User: The target is an ATP-binding protein from Microbacteriaceae, possibly a single domain of it: MSAARTEFDVPATVESLDVVQDRFAVWWDALGIDDVRLRFGLETALAEIAANIVEHTRRTDREAGRGYTVVLDATADELVAVLTDNGRPADVDLRAVTMADVDEESGRGLALAIAALDRLEHRHEDGHNIWTLACSR
The starting nanobody, numbered sequentially along its chain, is: QVQLVESGGGLVQAGGSLRLSCAASGSISIIIGEGWYRQAPGKQRELVATIILSGSTVYADSVKGRFTISRDNAKNTVYLQMNSLKPEDTAVYYCRHLIQTGSTMRAYWGQGTQVTVSS

Structure prediction before any mutation:
């Protein structure tokens, strides 16, 4: 049973990253979950994947007509984010989420993202890259 | 298949110390992060400590300064050194690894080890 689901489309641009963050915040607040670390971990993982989509698109395609869809879905047991783009097949290094050479605050955020995730996967099907992030709630 | 086996739990008096170990075996590709969680009776499982490839760590506020996570990559083993134990630390402790295989990362969990801290 799905407790809450939202879906939205954004262009694959740096400006759209703020939209994703804002829509995540609205969705999260509606769930009534009192778990600051889980929120931060999932939000950070989502932001990293969205940023990777934007960077991949900028490096390999012109931005015209490129975008991605974000689905945020919460059930009784699980929080799931699915990001689907229409770009060329990504050779995304999933370790990029984990290998940042960053200051202490960014490293703590990444550690929380990794601690929150039960599953992170990427595939390319039918002209779409599909990223799935899942966390237990 | 990946198997995680915890050891080092038991009964200890308040103020004492324990060292938990979690050995990983099986078809292990890339371990992205390792961690310890705990679940006390009637409560939800909570993060205790995690360490990722870069060496970055996070601890629960309730254990900072008392618990230390570390790893021995040669033995595929992660440790939790627990000092100055309190009755509130009583819980089943689970180790967890996030492991990448191909284009998928998945969490694997141990069976849990009981830690009981008596006053």
């Amino acid at each position: 049973m799905s407790a809450a689901r939202t879906e939205f489309d954004v262009p694959a641009t740096v400006e759209s990253l703020d939209v994703v963050q804002d829509r995540f915040a609205v969705w999260w607040d509606a769930l009534g979950i009192d778990d600051v670390r889980l929120r931060f971990g999932l939000e950070t993982a989502l932001a990293e994947i969205a940023a990777n989509i934007v960077e991949h698109t900028r490096r390999t395609d012109r931005e015209a007509g490129r975008g991605y869809t974000v689905v945020l879905d919460a059930t009784a047991d699980e929080l799931v984010a699915v990001l689907t783009d229409n770009g060329r097949p990504a050779d995304v290094d999933l370790r990029a989420v984990t290998m940042a050479d960053v200051d202490e605050e960014s490293g703590r955020g990444l550690a929380l993202a990794i601690a929150a995730l039960d599953r992170l996967e990427h595939r390319h099907e039918d002209g779409h890259n599909i990223w799935t992030l899942a966390c237990s709630r | 298949q990946v198997q995680l086996v915890e050891s080092g739990g038991g009964l200890v008096q308040a103020g004492g110390s324990l060292r938990l170990s979690c050995a990983a075996s099986g078809s292990i590709s890339i371990i992205i992060g390792e961690g310890w969680y705990r679940q006390a009776p009637g409560k939800q499982r909570e993060l205790v400590a995690t360490i990722i490839l870069s060496g970055s760590t996070v601890y629960a506020d309730s254990v900072k300064g008392r618990f230390t996570i570390s790893r021995d990559n040669a033995k595929n083993t992660v440790y939790l050194q627990m000092n100055s134990l309190k009755p509130e630390d009583t819980a089943v402790y689970y180790c967890r690894h996030l492991i990448q295989t191909g284009s998928t990362m998945r969490a694997y969990w141990g069976q849990g080890t009981q830690v009981t801290v008596s006053s």

Advisor: All structures and effects here are computed, with each outcome drawn from comparing predicted interfaces rather than from measurement.

User: What does Ile30Ser do in the nanobody's CDR1?

Advisor: The modelled interface is essentially unchanged. Ile30 rests against target Arg95, and serine hydrogen-bonds to it instead, apparently an even trade. The starting design remains the running best.

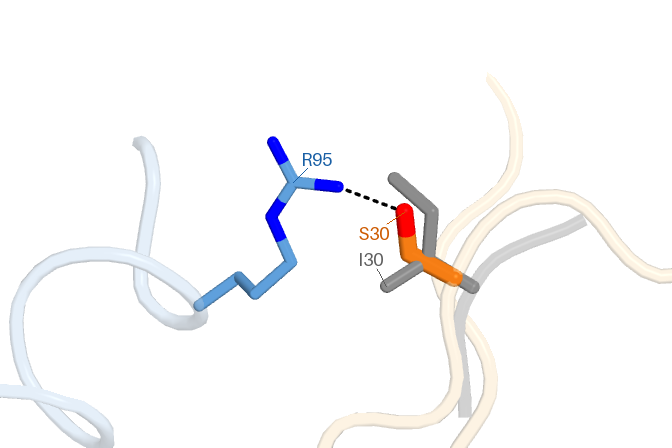
Ile30Ser beside target Arg95, with the old side chain gray, the new one orange and target residues blue. Only one of the repeated predictions is pictured each time, with dashes for its possible hydrogen bonds; only those that persist from model to model count as bonds in the text.

User: And Thr104Asp/Met105Ala in CDR3?

Advisor: This pair is predicted to boost binding and becomes the running best. Asp104 still touches target Glu121 and bonds to the backbone of target His122, while binder Ser103 loses its hydrogen bonds there. Ala105 gives up methionine's packing on target Leu94 and Leu120 but keeps the backbone pairing with Leu120. Neither substitution can be credited alone.

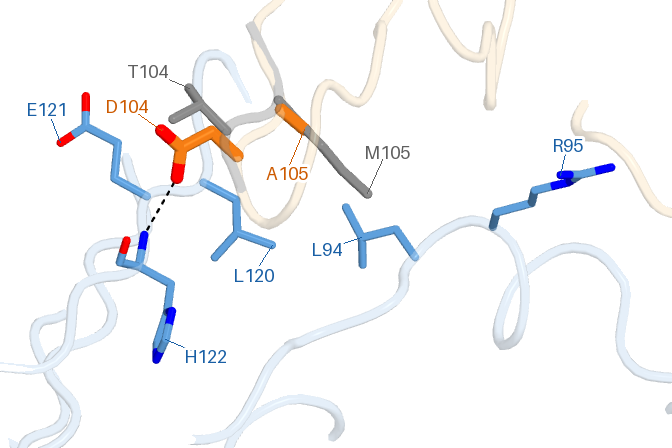
Thr104Asp/Met105Ala with target Leu94, Leu120, Glu121 and His122.

User: What about Tyr59Trp in CDR2?

Advisor: The modelled interface improves, and Trp59 is carried forward. Both residues hydrogen-bond to target Arg37 through their own backbone, and nearby binder Val58 gains contact with target Ala111 as other packing is lost. These contacts do not clearly explain the gain.

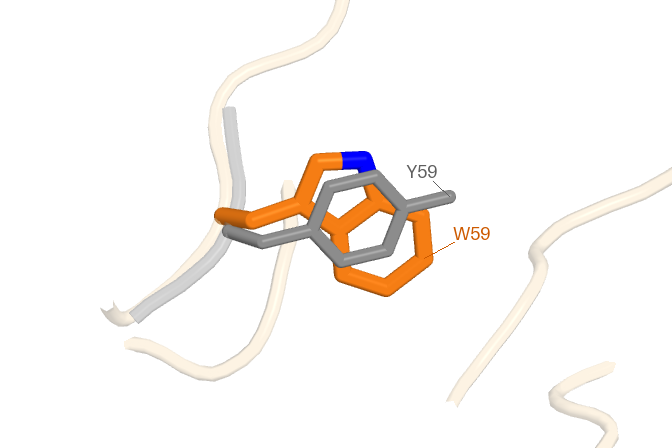
Tyr59Trp, with no target residue close enough to draw.

User: The next step is Trp59Gln/Gln100Leu.

Advisor: Together they are predicted to diminish binding, so neither is kept. Position 59 retains its backbone bond. In CDR3, leucine only leans on target Leu94 and Arg95, whose backbone glutamine's amide hydrogen-bonded. Either substitution could be responsible.

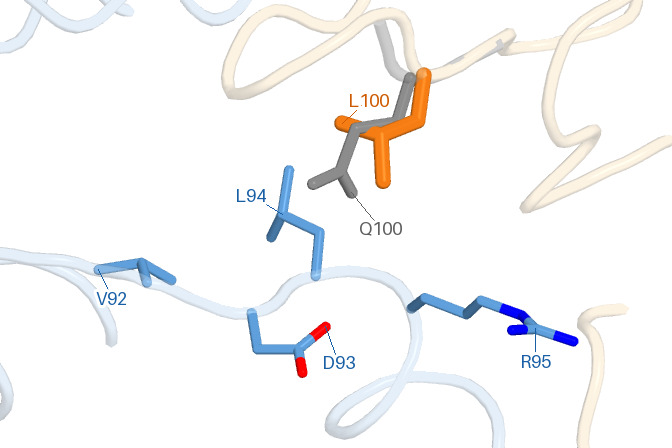
Gln100Leu with target Val92, Leu94 and Arg95.

User: How does Ser103Gly fare?

Advisor: Predicted binding holds level, and the running best stands. Serine lies against target His122, whereas glycine only grazes it and target Leu120. This CDR3 side chain seems to contribute little.

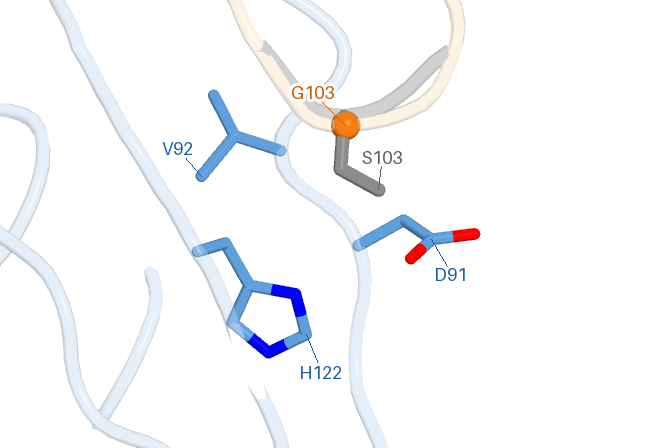
Ser103Gly with target Asp91, Val92 and His122.

User: And Ile32Leu in CDR1?

Advisor: It makes no real difference to the modelled interface and is not adopted. Leucine keeps isoleucine's contact with target Leu94 but loses target Arg95. Either hydrophobic shape appears adequate.

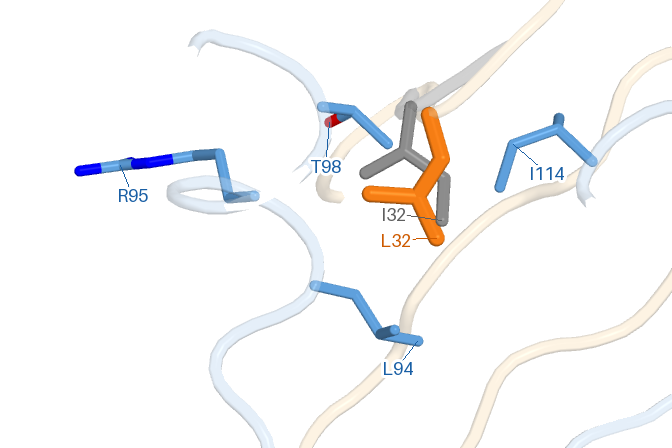
Ile32Leu with target Leu94, Arg95, Thr98 and Ile114.

User: What happens with Leu98Pro in CDR3?

Advisor: The modelled interface deteriorates sharply, so leucine stays. It sits against target Ile114, while the proline variant cannot be placed reliably on the target. Proline restricts the backbone and lacks an amide hydrogen, which may disrupt the shape of CDR3.

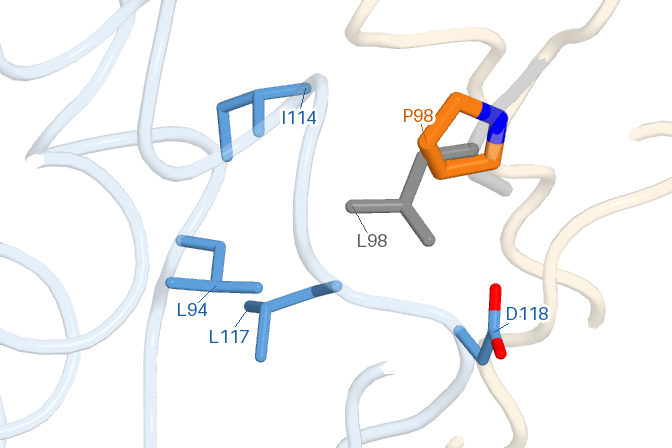
Leu98Pro laid onto the earlier design's pose, with target Leu94, Ile114 and Leu117.

User: What about Ala105Leu?

Advisor: Leucine is predicted to diminish binding, and alanine remains. It preserves the backbone pairing and packs against target Leu94 and Leu120, as methionine did. However, binder Ile32 loses contact with Leu94, and binder Gln100 loses its bond there. Bulk may crowd these neighbours, which would fit the earlier gain with alanine.

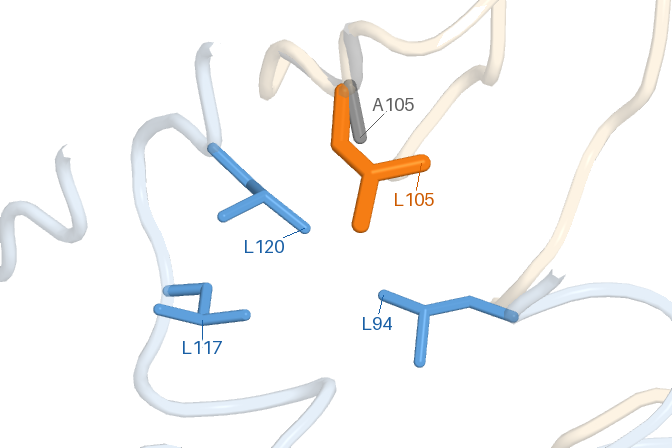
Ala105Leu with target Leu94, Leu117 and Leu120.

User: And Leu98Phe?

Advisor: The modelled interface improves, making this the running best. Phenylalanine keeps the contact with target Ile114 and extends to target Leu117 and Arg119. Its flat, nonpolar ring probably fills this patch better, even though binder Asp61 loses its salt bridge with target Arg37.

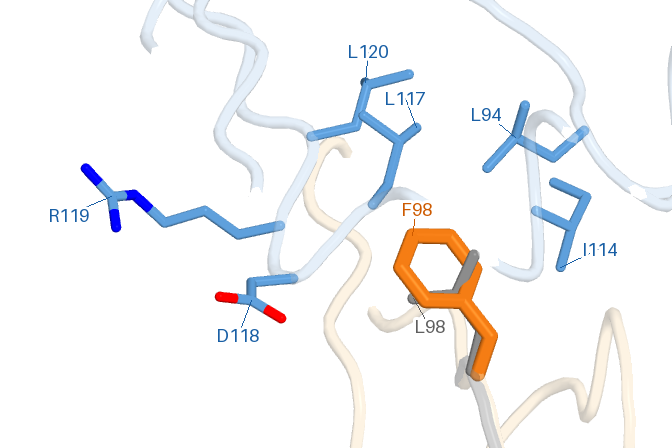
Leu98Phe with target Ile114, Leu117 and Arg119.

User: What does Ile52Asn do in CDR2?

Advisor: It is predicted to diminish binding severely and is dropped. Isoleucine covers target Thr98, Leu110, Ala111 and Ile114, but asparagine reaches only Thr98. Binder Ser54 also loses its backbone pairing with that threonine. A polar amide likely suits this largely hydrophobic helical surface poorly.

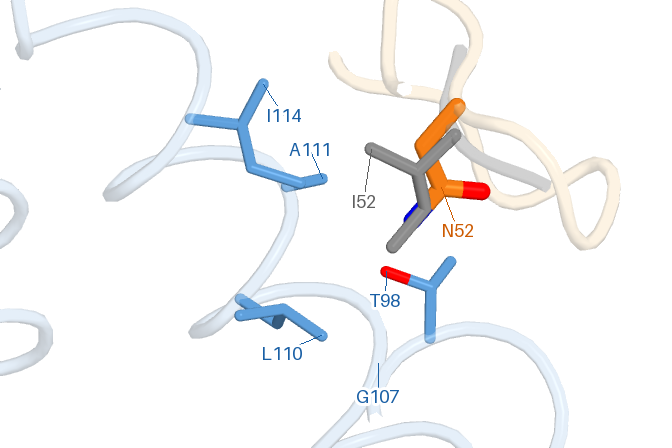
Ile52Asn with target Thr98, Leu110, Ala111 and Ile114.

User: And next door, Leu53Tyr?

Advisor: Here the modelled interface deteriorates, leaving the running best in place. Leucine nestles against target Arg95, Thr98 and Met99. Tyrosine hydrogen-bonds to Thr98 and the Arg95 backbone and reaches target Leu110, but leaves Met99. Binder Ile32 and Ile52 both lose contact with target Thr98, suggesting that the ring disturbs the surrounding fit.

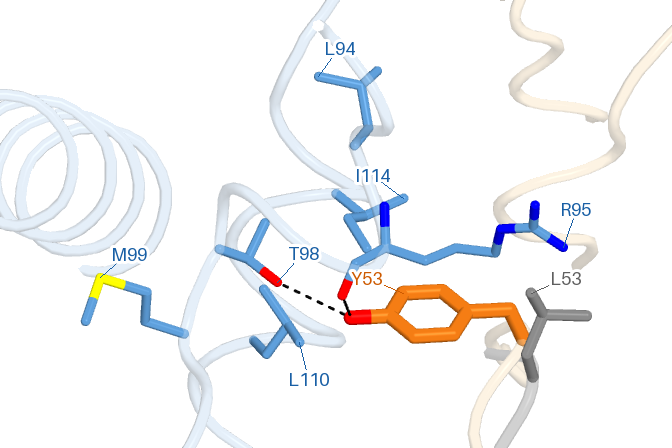
Leu53Tyr with target Arg95, Thr98, Met99 and Leu110.

User: How about Phe98His/Asp104Glu?

Advisor: The pair is predicted to diminish binding greatly, and neither is retained. Histidine bonds to the backbone of target Ile114 and Leu117, but loses the packing on target Leu117 and Arg119, and binder Arg96 loses its bond to Ile114. Glu104 loses the bond to target His122 and brings its negative charge near target Glu121. A more polar ring, charge repulsion or both may be responsible.

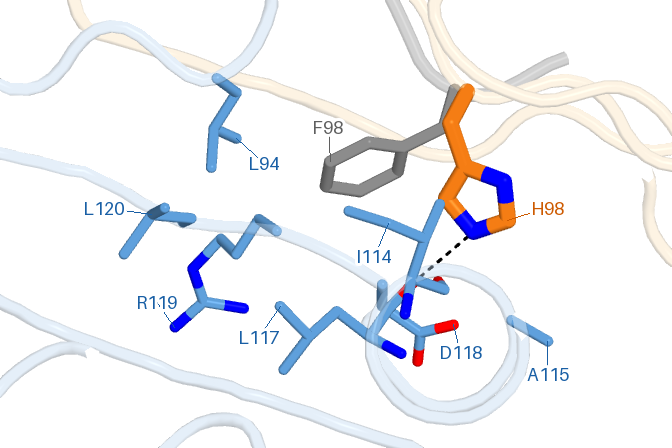
Phe98His with target Ile114, Ala115, Leu117 and Arg119.

User: What follows from Arg96Ile in CDR3?

Advisor: The modelled interface deteriorates badly, so arginine stays. It hydrogen-bonds to the backbone of target Ile114, Ala115 and Leu117, probably capping the carbonyls exposed where the helix ends. Isoleucine is shorter, has no side-chain donor and makes no lasting contact.

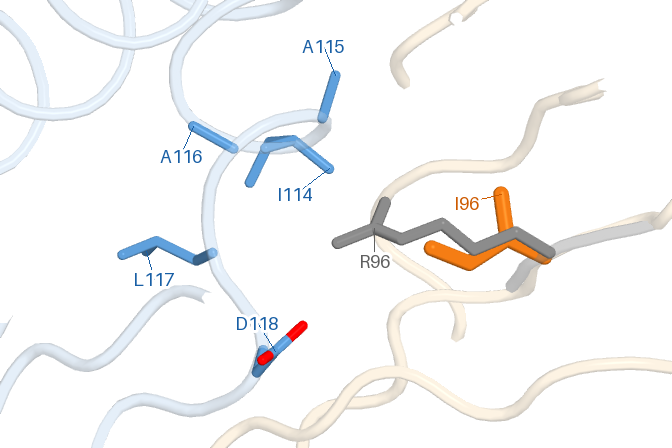
Arg96Ile with target Ile114, Ala115 and Leu117.

User: And Leu53Val/Ser103Pro?

Advisor: Predicted binding is about the same, and the running best is unchanged. Valine keeps leucine's contacts with target Arg95, Thr98 and Met99. Proline settles against target His122 and pairs with its backbone, where serine only brushed it, while binder Ser54 loses its pairing with target Thr98. Both may be tolerated, or their effects may cancel.

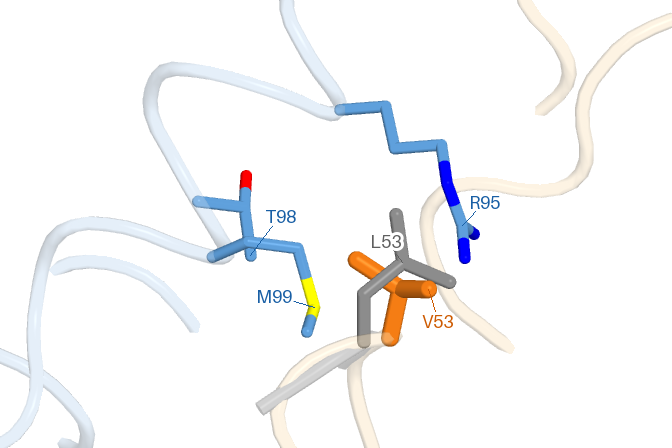
Leu53Val with target Arg95, Thr98 and Met99.

User: What does Phe98Trp do?

Advisor: Tryptophan is predicted to diminish binding steeply and is not kept. It retains phenylalanine's contacts, adds target Leu94 and Leu120, and bonds to the backbone of target Leu117. Those contacts do not explain the loss, though the larger ring may fit only with strain.

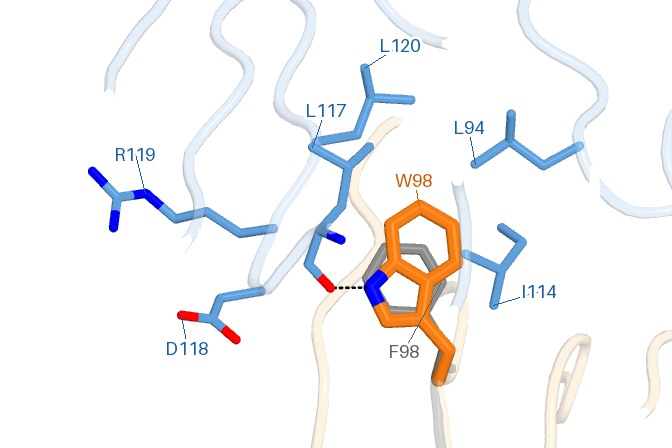
Phe98Trp with target Leu94, Ile114, Leu117, Arg119 and Leu120.

User: And Gln100Thr?

Advisor: The modelled interface holds steady, so glutamine remains. Threonine still touches target Leu94 but lacks the hydrogen bonds to its backbone and that of target Val92. Binder Gly102 gains a backbone pairing with Leu94, which may compensate.

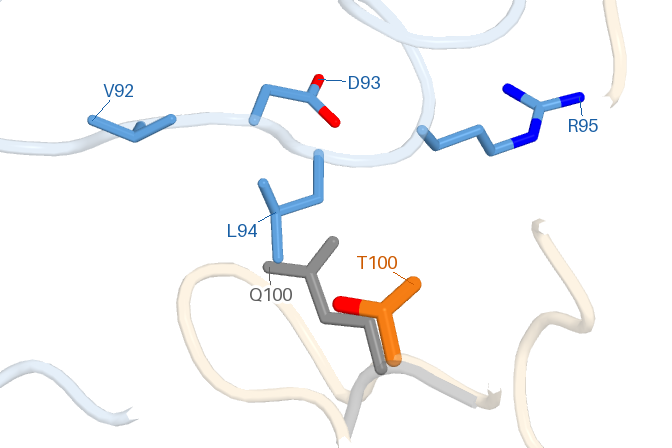
Gln100Thr with target Val92 and Leu94.

User: Which design comes out best overall?

Advisor: The one carrying Tyr59Trp/Leu98Phe/Thr104Asp/Met105Ala. Its interface is confidently modelled, and it is predicted to bind far better than the start.
Its sequence is: QVQLVESGGGLVQAGGSLRLSCAASGSISIIIGEGWYRQAPGKQRELVATIILSGSTVWADSVKGRFTISRDNAKNTVYLQMNSLKPEDTAVYYCRHFIQTGSDARAYWGQGTQVTVSS

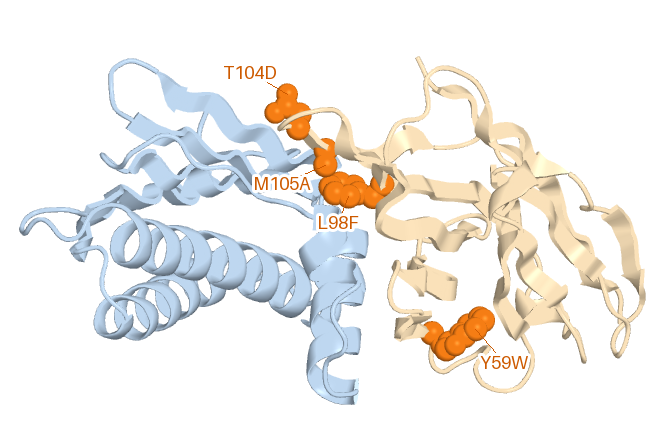
The final complex, with the target pale blue, the nanobody pale orange and side chains that differ from the start as orange spheres.

User: What does this target want from a binder?

Advisor: The predictions favor hydrophobic cover for the target's helical patch around Ile114, together with hydrogen bonds to its backbone. On the binder, Ile52 covers that patch, Arg96 engages the helix end, and phenylalanine at 98 does better than either leucine or tryptophan. Binder Ala105 and Ala107 pair with the target strand at Leu120 and Asp118, and a small side chain at 105 is preferred, alongside Asp104. Position 53 appears to suit an aliphatic residue, and tryptophan is favored at 59 for unclear reasons. Positions 30, 32, 100 and 103 allow some variation.

The predictions argue against asparagine at 52, tyrosine at 53, losing Arg96, proline or tryptophan at 98, leucine at 105, and the pairs Trp59Gln/Gln100Leu and Phe98His/Asp104Glu. Extra contacts alone do not ensure a better modelled interface.